Scientist: A tryptophan on one of the target's strands stands out at this site, with a binder arginine and serine resting against it. The target is a DUF1850 domain-containing protein from Alphaproteobacteria: MITTNAGRHGCAALLCAALFAGGPAMAQPVLVVETTDAPLGELPFQPGAEICLRWNHSVTGGAVADCFENVAGQLTLTRSYLHDFAAGLGEVAGRGRIAPAATGGYWITEIAEPIPDNSLGLRVGPAAVNHRLTSAGQAIALSQIAPDTAVRLTLRPN

The starting minibinder is: MIINGKKYKKIGDISVMLRIGKSLERENAKVLIDEEGNFYFLIEDKLIRASSESDDIHDKIDAKILNSFIKKNYKPEEIIKLFK

Folding the sequences together gives this model.
């Protein structure tokens, strides 16, 4: 007759816990990746984290990236990578700052372009374009899982 | 290919950023060149001249990259050979 008799403590503790279980949810900011019909995935996207959309430029044959930050709940394009950038094209009026990349191309840094409605539409390219999202230690291989598909990248800040 | 009676050659597919109303949309564009060496983006059925004089910063960057590429890789006489 050793019941799992937690009954003594359960009455008072349960009432207290039940009364206060409705506190605000601690939602984690995420970048939501979805089609019109189905979710494809999410990436953690705390303020200060960076998520890059990377792909190949089929005319020039090199890597390209747009990198985003969560700036106080606003999806913001902050830097772009170009694998090949001809001399004399290093300045683009009103757009960031050019910096050489360790990989041999160039970054346009210090872009502060807010993405309207925290939402970017993306037509995912075929394997040759190879669209992919990358974040520290995580990736979504968009062109592998959803080639030629319209997707939406949305920051859900909380 | 022929669009409205004019010859174009597709030279690749790129991802471009478009402003549609207040939205930003990243689309796939066919990159076309005409016989004079001008570049165009074909997005669905819309043909858009790639211009470094655009007021849209994304269009300006895309056009500068393409123009630099053609200058670096083709002489004018070689462009015509794309249309053999």
């Amino acid at each position: 007759m050793i019941t799992t008799n937690a009954g003594r403590h359960g009455c008072a503790a349960l009432l207290c816990a039940a009364l206060f279980a409705g506190g605000p949810a601690m939602a984690q900011p995420v970048l939501v990746v979805e089609t019109t019909d189905a979710p494809l995935g999410e990436l953690p996207f705390q303020p200060g984290a960076e998520i890059c959309l990377r792909w190949n430029h089929s005319v020039t044959g090199g890597a390209v990236a747009d990198c985003f930050e969560n700036v106080a709940g606003q999806l913001t394009l902050t830097r772009s990578y170009l694998h090949d950038f001809a001399a004399g094209l290093g300045e683009v009026a009103g757009r960031g700052r050019i910096a050489p990349a360790a990989t041999g191309g160039y970054w346009i840094t210090e872009i502060a372009e807010p993405i309207p409605d925290n939402s970017l539409g993306l037509r995912v390219g075929p394997a040759a374009v190879n669209h992919r999202l990358t974040s520290a230690g995580q990736a979504i291989a968009l062109s592998q899982i959803a080639p030629d598909t319209a997707v939406r990248l949305t920051l859900r800040p909380n | 290919m022929i669009i409205n009676g004019k010859k174009y050659k597709k030279i690749g597919d790129i991802s471009v950023m478009l402003r549609i109303g207040k939205s930003l949309e990243r689309e796939n564009a066919k990159v076309l060149i005409d016989e004079e060496g001008n570049f165009y983006f074909l997005i669905e059925d819309k043909l858009i001249r790639a211009s470094s004089e655009s007021d849209d910063i994304h269009d300006k960057i895309d056009a500068k990259i393409l123009n630099s590429f053609i200058k670096k890789n083709y002489k004018p006489e070689e462009i015509i050979k794309l249309f053999k």

Colleague: Every structure and binding effect here is predicted, not measured. That tryptophan is W55. The binder's third strand pairs with the target backbone at G121 and R123, its second strand lies against target W55, H57 and V59, and its first helix covers target V59, T60, L82 and V92.

Scientist: What's the binding outcome of E25Y/R26A/I65L?

Colleague: A predicted reduction, with no reliable bound arrangement. Originally, binder E25 and R26 form salt bridges with target R152 and D66, R26 also lies against target W55 and L122, and binder I65 meets target L82. Removing both charges is a plausible cause, though no replacement is isolated. The starting design remains the current lead.

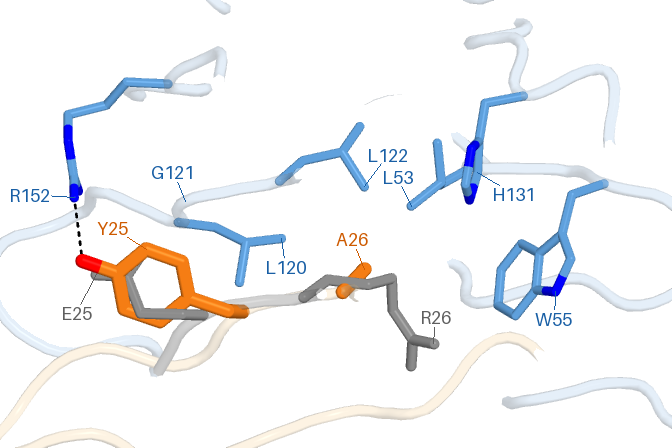
R26A and E25Y near target W55, L122 and R152, with old side chains gray, new ones orange and target residues blue. Here and below, any dashes link polar atoms that lie close in one sampled model; the description keeps to bonds found in a majority of the models.

Scientist: With N28H/I57W/H58F, would the complex be more or less stable?

Colleague: More stable, as modelled, so this becomes the current lead. Binder H28 keeps the contact with target R123, and binder W57 stays against target R95 but leaves V92. Binder F58 trades a hydrogen bond to target E113 for packing against L77 and E113. Broader aromatic surfaces may help, but the credit belongs to the set. Meanwhile, binder K72 loses its salt bridge to target D84, and binder R19 comes near the similarly charged target R95.

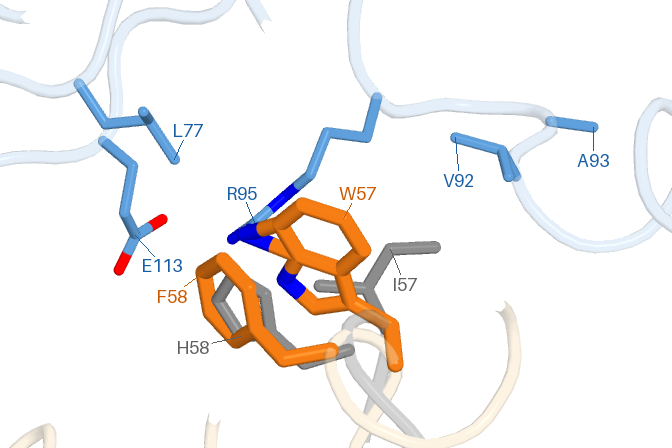
I57W and H58F near target L77, V92, R95 and E113.

Scientist: K64G/S68T/F69L: good idea or bad idea for binding?

Colleague: Bad idea; predicted binding drops sharply, and the binder's placement becomes uncertain. In the current lead, K64 only grazes the target and S68 has no steady partner, while F69 covers target V59 and T60. Losing that ring could matter, as could putting a flexible glycine in a helix.

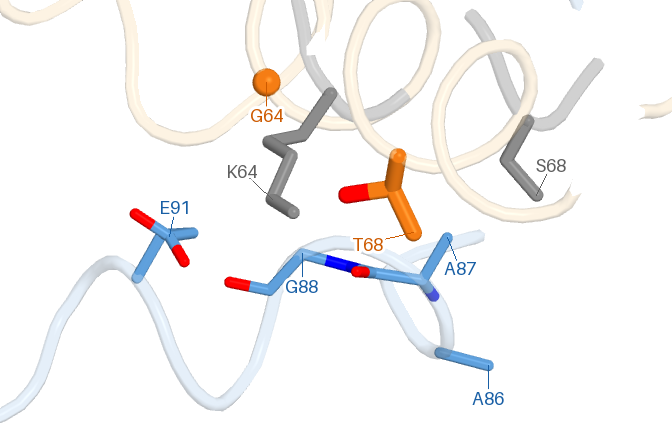
S68T and K64G, laid onto the earlier design's pose, near target A86, G88 and E91.

Scientist: True or false: E25D strengthens binding.

Colleague: False; computed binding gets far weaker, with no dependable pose. Aspartate keeps the charge but is one carbon shorter, suggesting that binder E25 needs its full reach to pair with target R152.

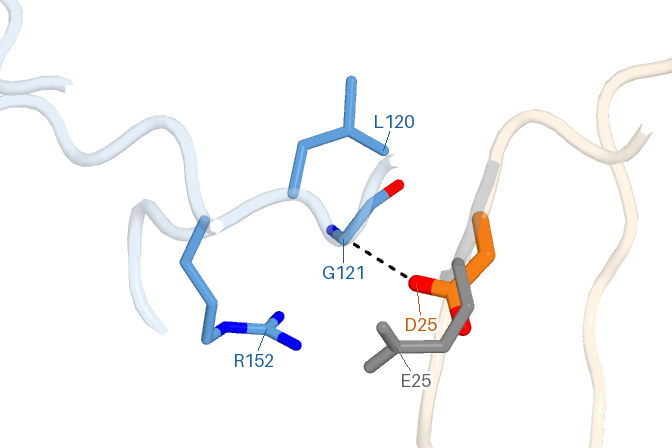
E25D near target L120, G121 and R152.

Scientist: Is F69I expected to enhance or reduce affinity?

Colleague: It's expected to reduce it greatly. Binder F69 sits against target V59 and T60, whereas isoleucine only brushes them. Being hydrophobic apparently isn't enough; the phenyl ring's shape and reach seem to count.

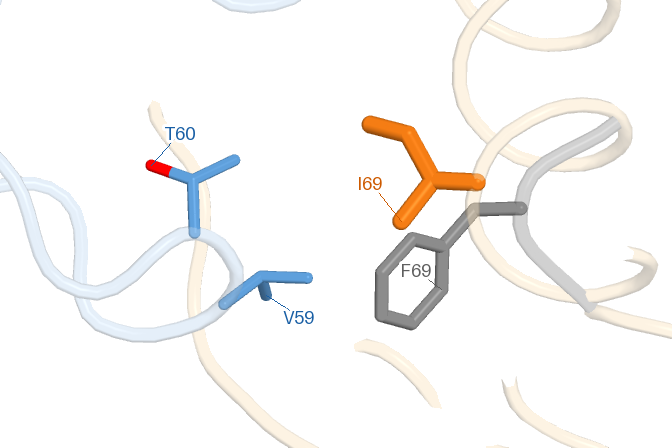
F69I near target V59 and T60, with the old binder laid onto the new pose.

Scientist: I wonder whether R19N makes this a weaker binder.

Colleague: Yes, far weaker in the prediction, and no clear complex emerges. Binder R19 forms a salt bridge with target E113, which a short, neutral asparagine cannot do. That attraction probably outweighs any repulsion from nearby target R95.

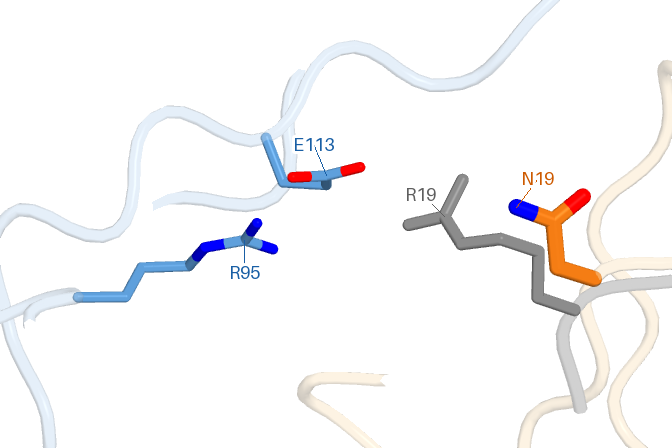
R19N near target R95 and E113.

Scientist: What does L24N/W57Y/L66H do to binding?

Colleague: It brings a large predicted reduction, leaving the new contacts uncertain. Binder L24 normally touches target E113 and P116 while its backbone bonds to G121; binder W57 and L66 meet target R95 and V59, respectively. Making both leucines polar may spoil packing on strand and helix together.

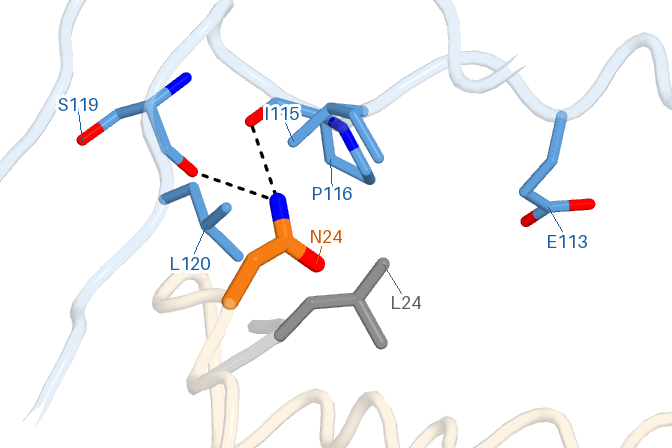
L24N near target E113, I115 and P116.

Scientist: Would I14Q/F58L/F69R make the complex more or less stable?

Colleague: Much less stable, by prediction, with no settled pose. Three nonpolar binder contacts change: I14 against target H57, F58 against target L77 and E113, and F69 against target V59 and T60. A charged arginine seems poorly suited to that last patch, though its share is unknown.

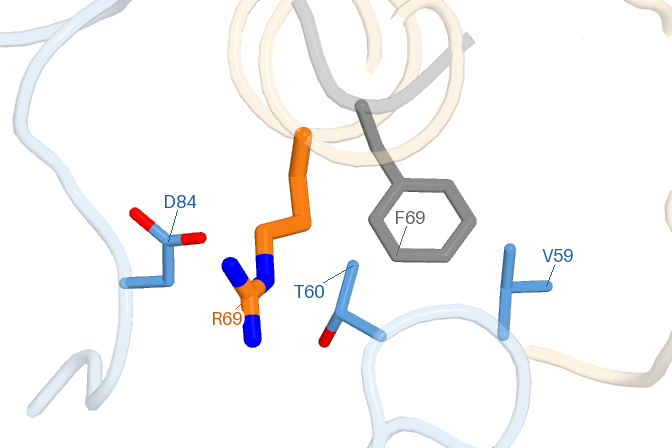
F69R, laid onto the earlier design's pose, near target V59, T60 and D84.

Scientist: Is R26K/K64T/I65T a good idea for binding?

Colleague: A bad one; modelled affinity falls steeply, and the binder can't be placed reliably. Lysine keeps binder R26's charge but lacks the flat guanidinium group that may suit target W55 and D66. The threonines could also weaken the helix and binder position 65's contact with target L82.

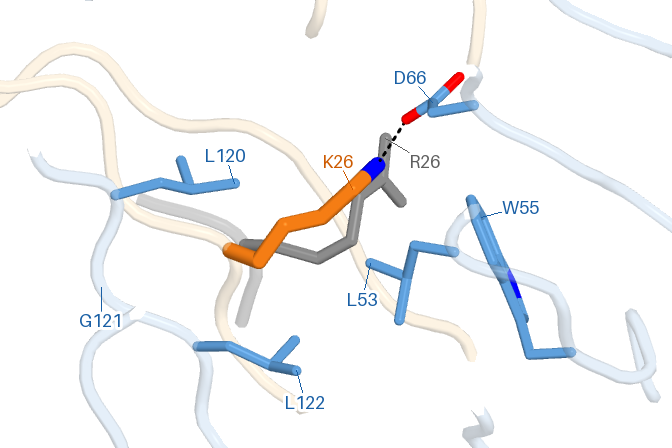
R26K near target W55, D66 and L122.

Scientist: True or false: H28Y/K64A/L66D improves binding.

Colleague: False; predicted binding is far weaker, without a trustworthy pose. In the current lead, H28 meets target R123, K64 skims target G88 and E91, and L66 rests on target V59. A carboxylate beside that valine could be costly, but this design can't separate the three replacements.

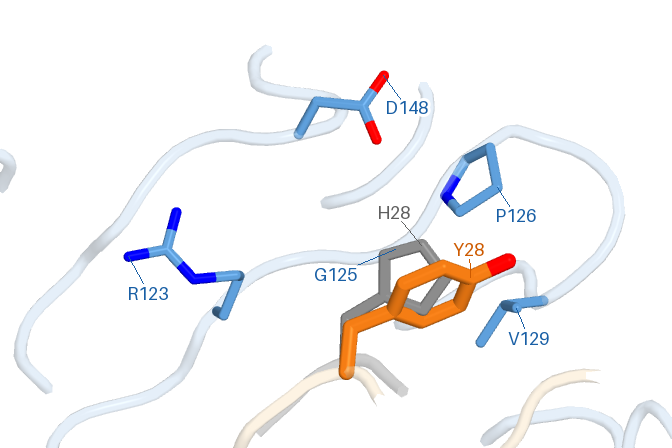
H28Y near target R123, G125 and P126.

Scientist: Should we expect E44D/K64A to enhance or reduce affinity?

Colleague: It's expected to enhance it, and both replacements enter the current lead. Binder A64 settles against target F85, where lysine only skimmed G88 and E91, and binder I65 gains contact with target H57. A small, helix-favoring residue may allow a closer fit. Binder loop position 44 has no steady target contact either way, though it could still contribute.

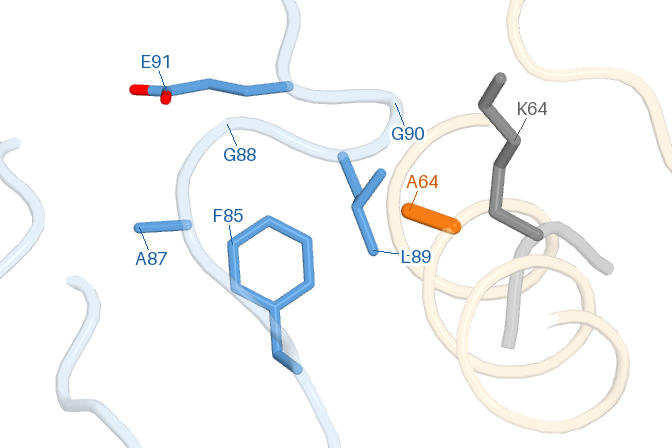
K64A near target F85, G88 and E91.

Scientist: Does N4D/I11L/A63Y make a weaker binder?

Colleague: Not weaker; it's predicted to be stronger and becomes the current lead. Binder position 11 touches target V59 before and after, while positions 4 and 63 have no consistent partner, so their contacts don't explain the gain. Elsewhere, binder K72 regains its salt bridge to target D84, and binder L24's backbone bond to target G121 reappears.

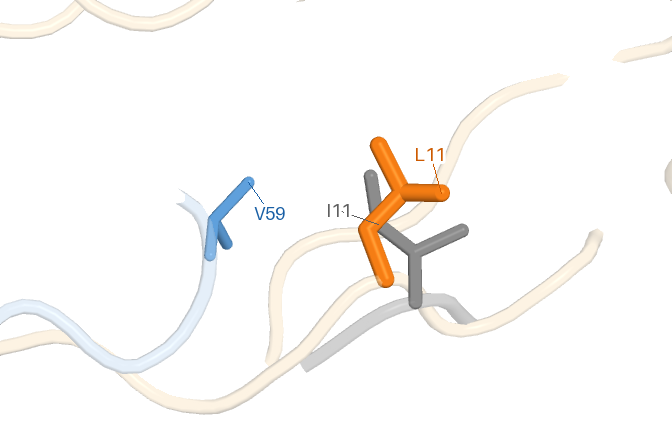
I11L near target V59.

Scientist: What's the outcome of I14L?

Colleague: A reduction in predicted binding. Binder L14 keeps the contact with target H57 and adds V59, but binder K72's bridge to target D84 disappears. Perhaps the strand prefers isoleucine's branching near the backbone; an extra contact needn't mean a better fit.

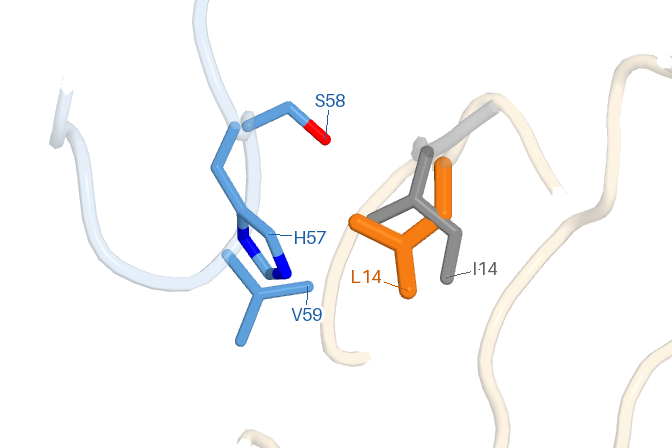
I14L near target H57, S58 and V59.

Scientist: If S15Q/F58K/F69Y went in, would the complex be more or less stable?

Colleague: Far less stable, as computed, and its geometry is unresolved. Binder S15 lies against target W55, where glutamine might crowd. The other replacements bring a charge toward target L77 and a hydroxyl toward target V59. Any of these could contribute.

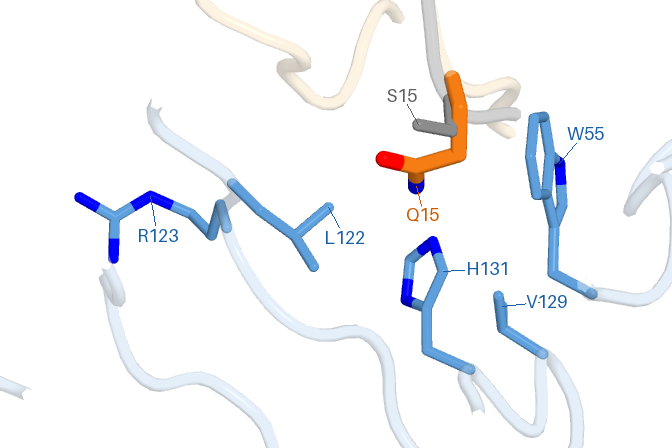
S15Q near target W55, V129 and H131.

Scientist: L11I/I14E/A64I: good or bad for binding?

Colleague: Bad; predicted affinity drops despite new contacts. Binder I11 still meets target V59, binder E14 and S15 gain hydrogen bonds to target H57 and H131, and binder I64 reaches target G88, L89 and V92, where alanine lightly touched F85 and V92. However, binder K72 loses target D84. That loss, or the cost of partly burying glutamate, may outweigh the gains.

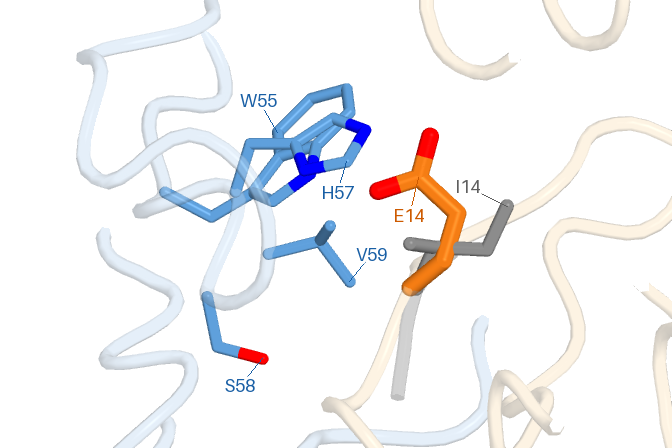
I14E near target W55, H57 and V59.

Scientist: True or false: S15E/K22L tightens binding.

Colleague: False; binding is predicted to weaken greatly, with no convincing pose. Binder K22, in a loop, hardly reaches target P116. The likelier cause is replacing little S15 with a larger, charged residue beside target W55, though that remains an inference.

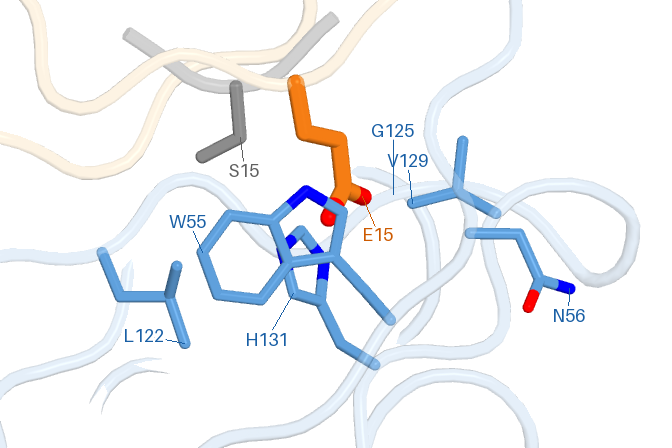
S15E, laid onto the earlier design's pose, near target W55, L122 and H131.

Scientist: Is H28Y alone expected to be enhancing or reducing?

Colleague: Expected to be enhancing, so it joins the current lead. Binder Y28 keeps target R123 and extends to G125, plausibly through its larger ring. Binder E27 gains a salt bridge to target R123, and binder I14 and I61 pick up target V59 and L82, while binder V31 leaves V59. This points toward L66D in the earlier H28Y/K64A/L66D design, since both its companions are now in the current lead.

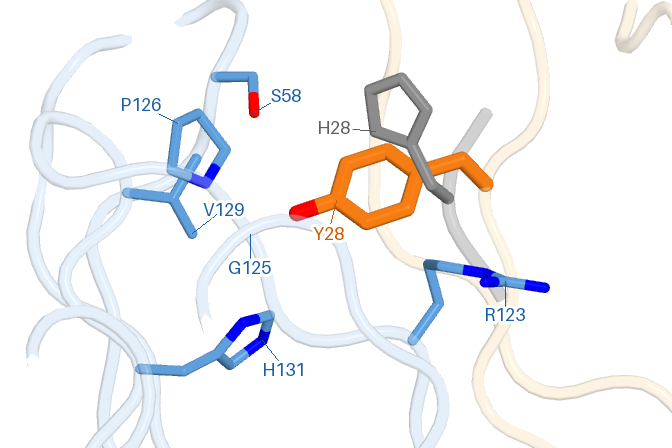
H28Y near target S58, R123 and G125.

Scientist: Would I14L/R19K/A64L leave the binder weaker?

Colleague: Yes, much weaker, as modelled. Binder K19 loses arginine's bridge to target E113, and binder L14 only grazes target H57, where isoleucine covered H57 and V59. Binder L64 adds target L89 to F85, but other contacts shift: binder L11 leaves target V59, and binder Y28 moves to target S58 while binder D44 takes up target R123. The interface seems to rearrange unfavorably, and none of these replacements is kept.

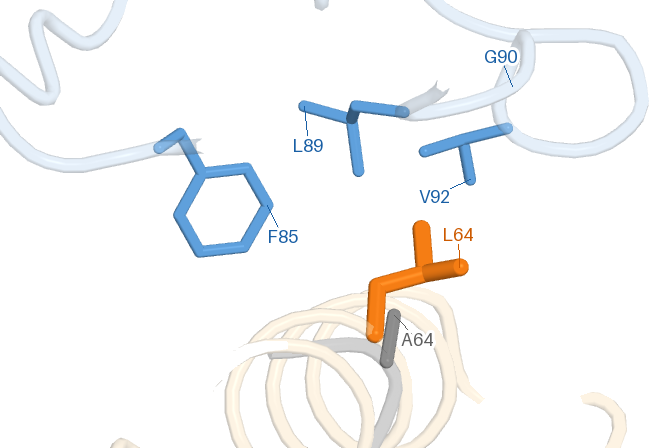
A64L near target F85, L89 and V92, with the old binder laid onto the new pose.

Scientist: Which design comes out best overall?

Colleague: The one carrying N4D/I11L/N28Y/E44D/I57W/H58F/A63Y/K64A. It has a confidently modelled interface and is predicted to bind far better than the start: MIIDGKKYKKLGDISVMLRIGKSLEREYAKVLIDEEGNFYFLIDDKLIRASSESDDWFDKIDYAILNSFIKKNYKPEEIIKLFK

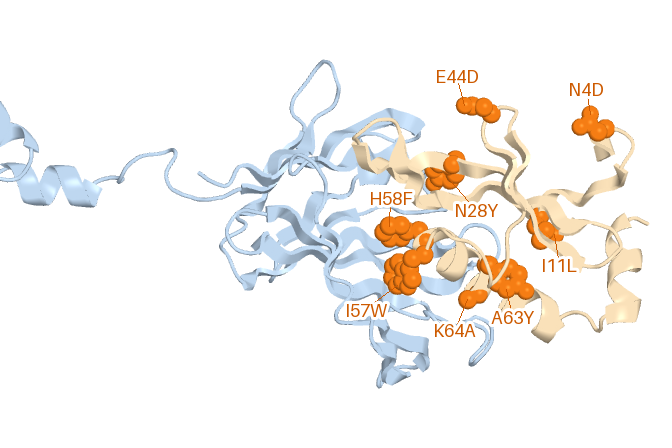
The final complex, with the target pale blue, the binder pale orange and side chains that differ from the start as orange spheres.

Scientist: So what does this target want from a binder?

Colleague: The predictions favor a strand paired with target G121 and R123, supported by long charged side chains: binder R19, E25 and R26 facing target E113, R152 and D66, respectively. They favor a small binder S15 beside target W55, isoleucine at binder 14 against target H57 and V59, and tyrosine at binder 28 over target R123 and G125.

On the helix, they favor aromatic binder W57 and F58 against target R95 and L77, nonpolar binder I61 and I65 at target L82, a compact binder A64 by target F85, and binder L66 and F69 around target V59.

The clearest things to avoid, each seen alone, are E25D, R19N, F69I and, less severely, I14L. Charge at binder 66 and bulk at binder 15 also look unfavorable, though that evidence comes from combined replacements. Keeping a residue's charge or hydrophobicity often isn't enough here, because predicted binding also appears to depend on its length and shape.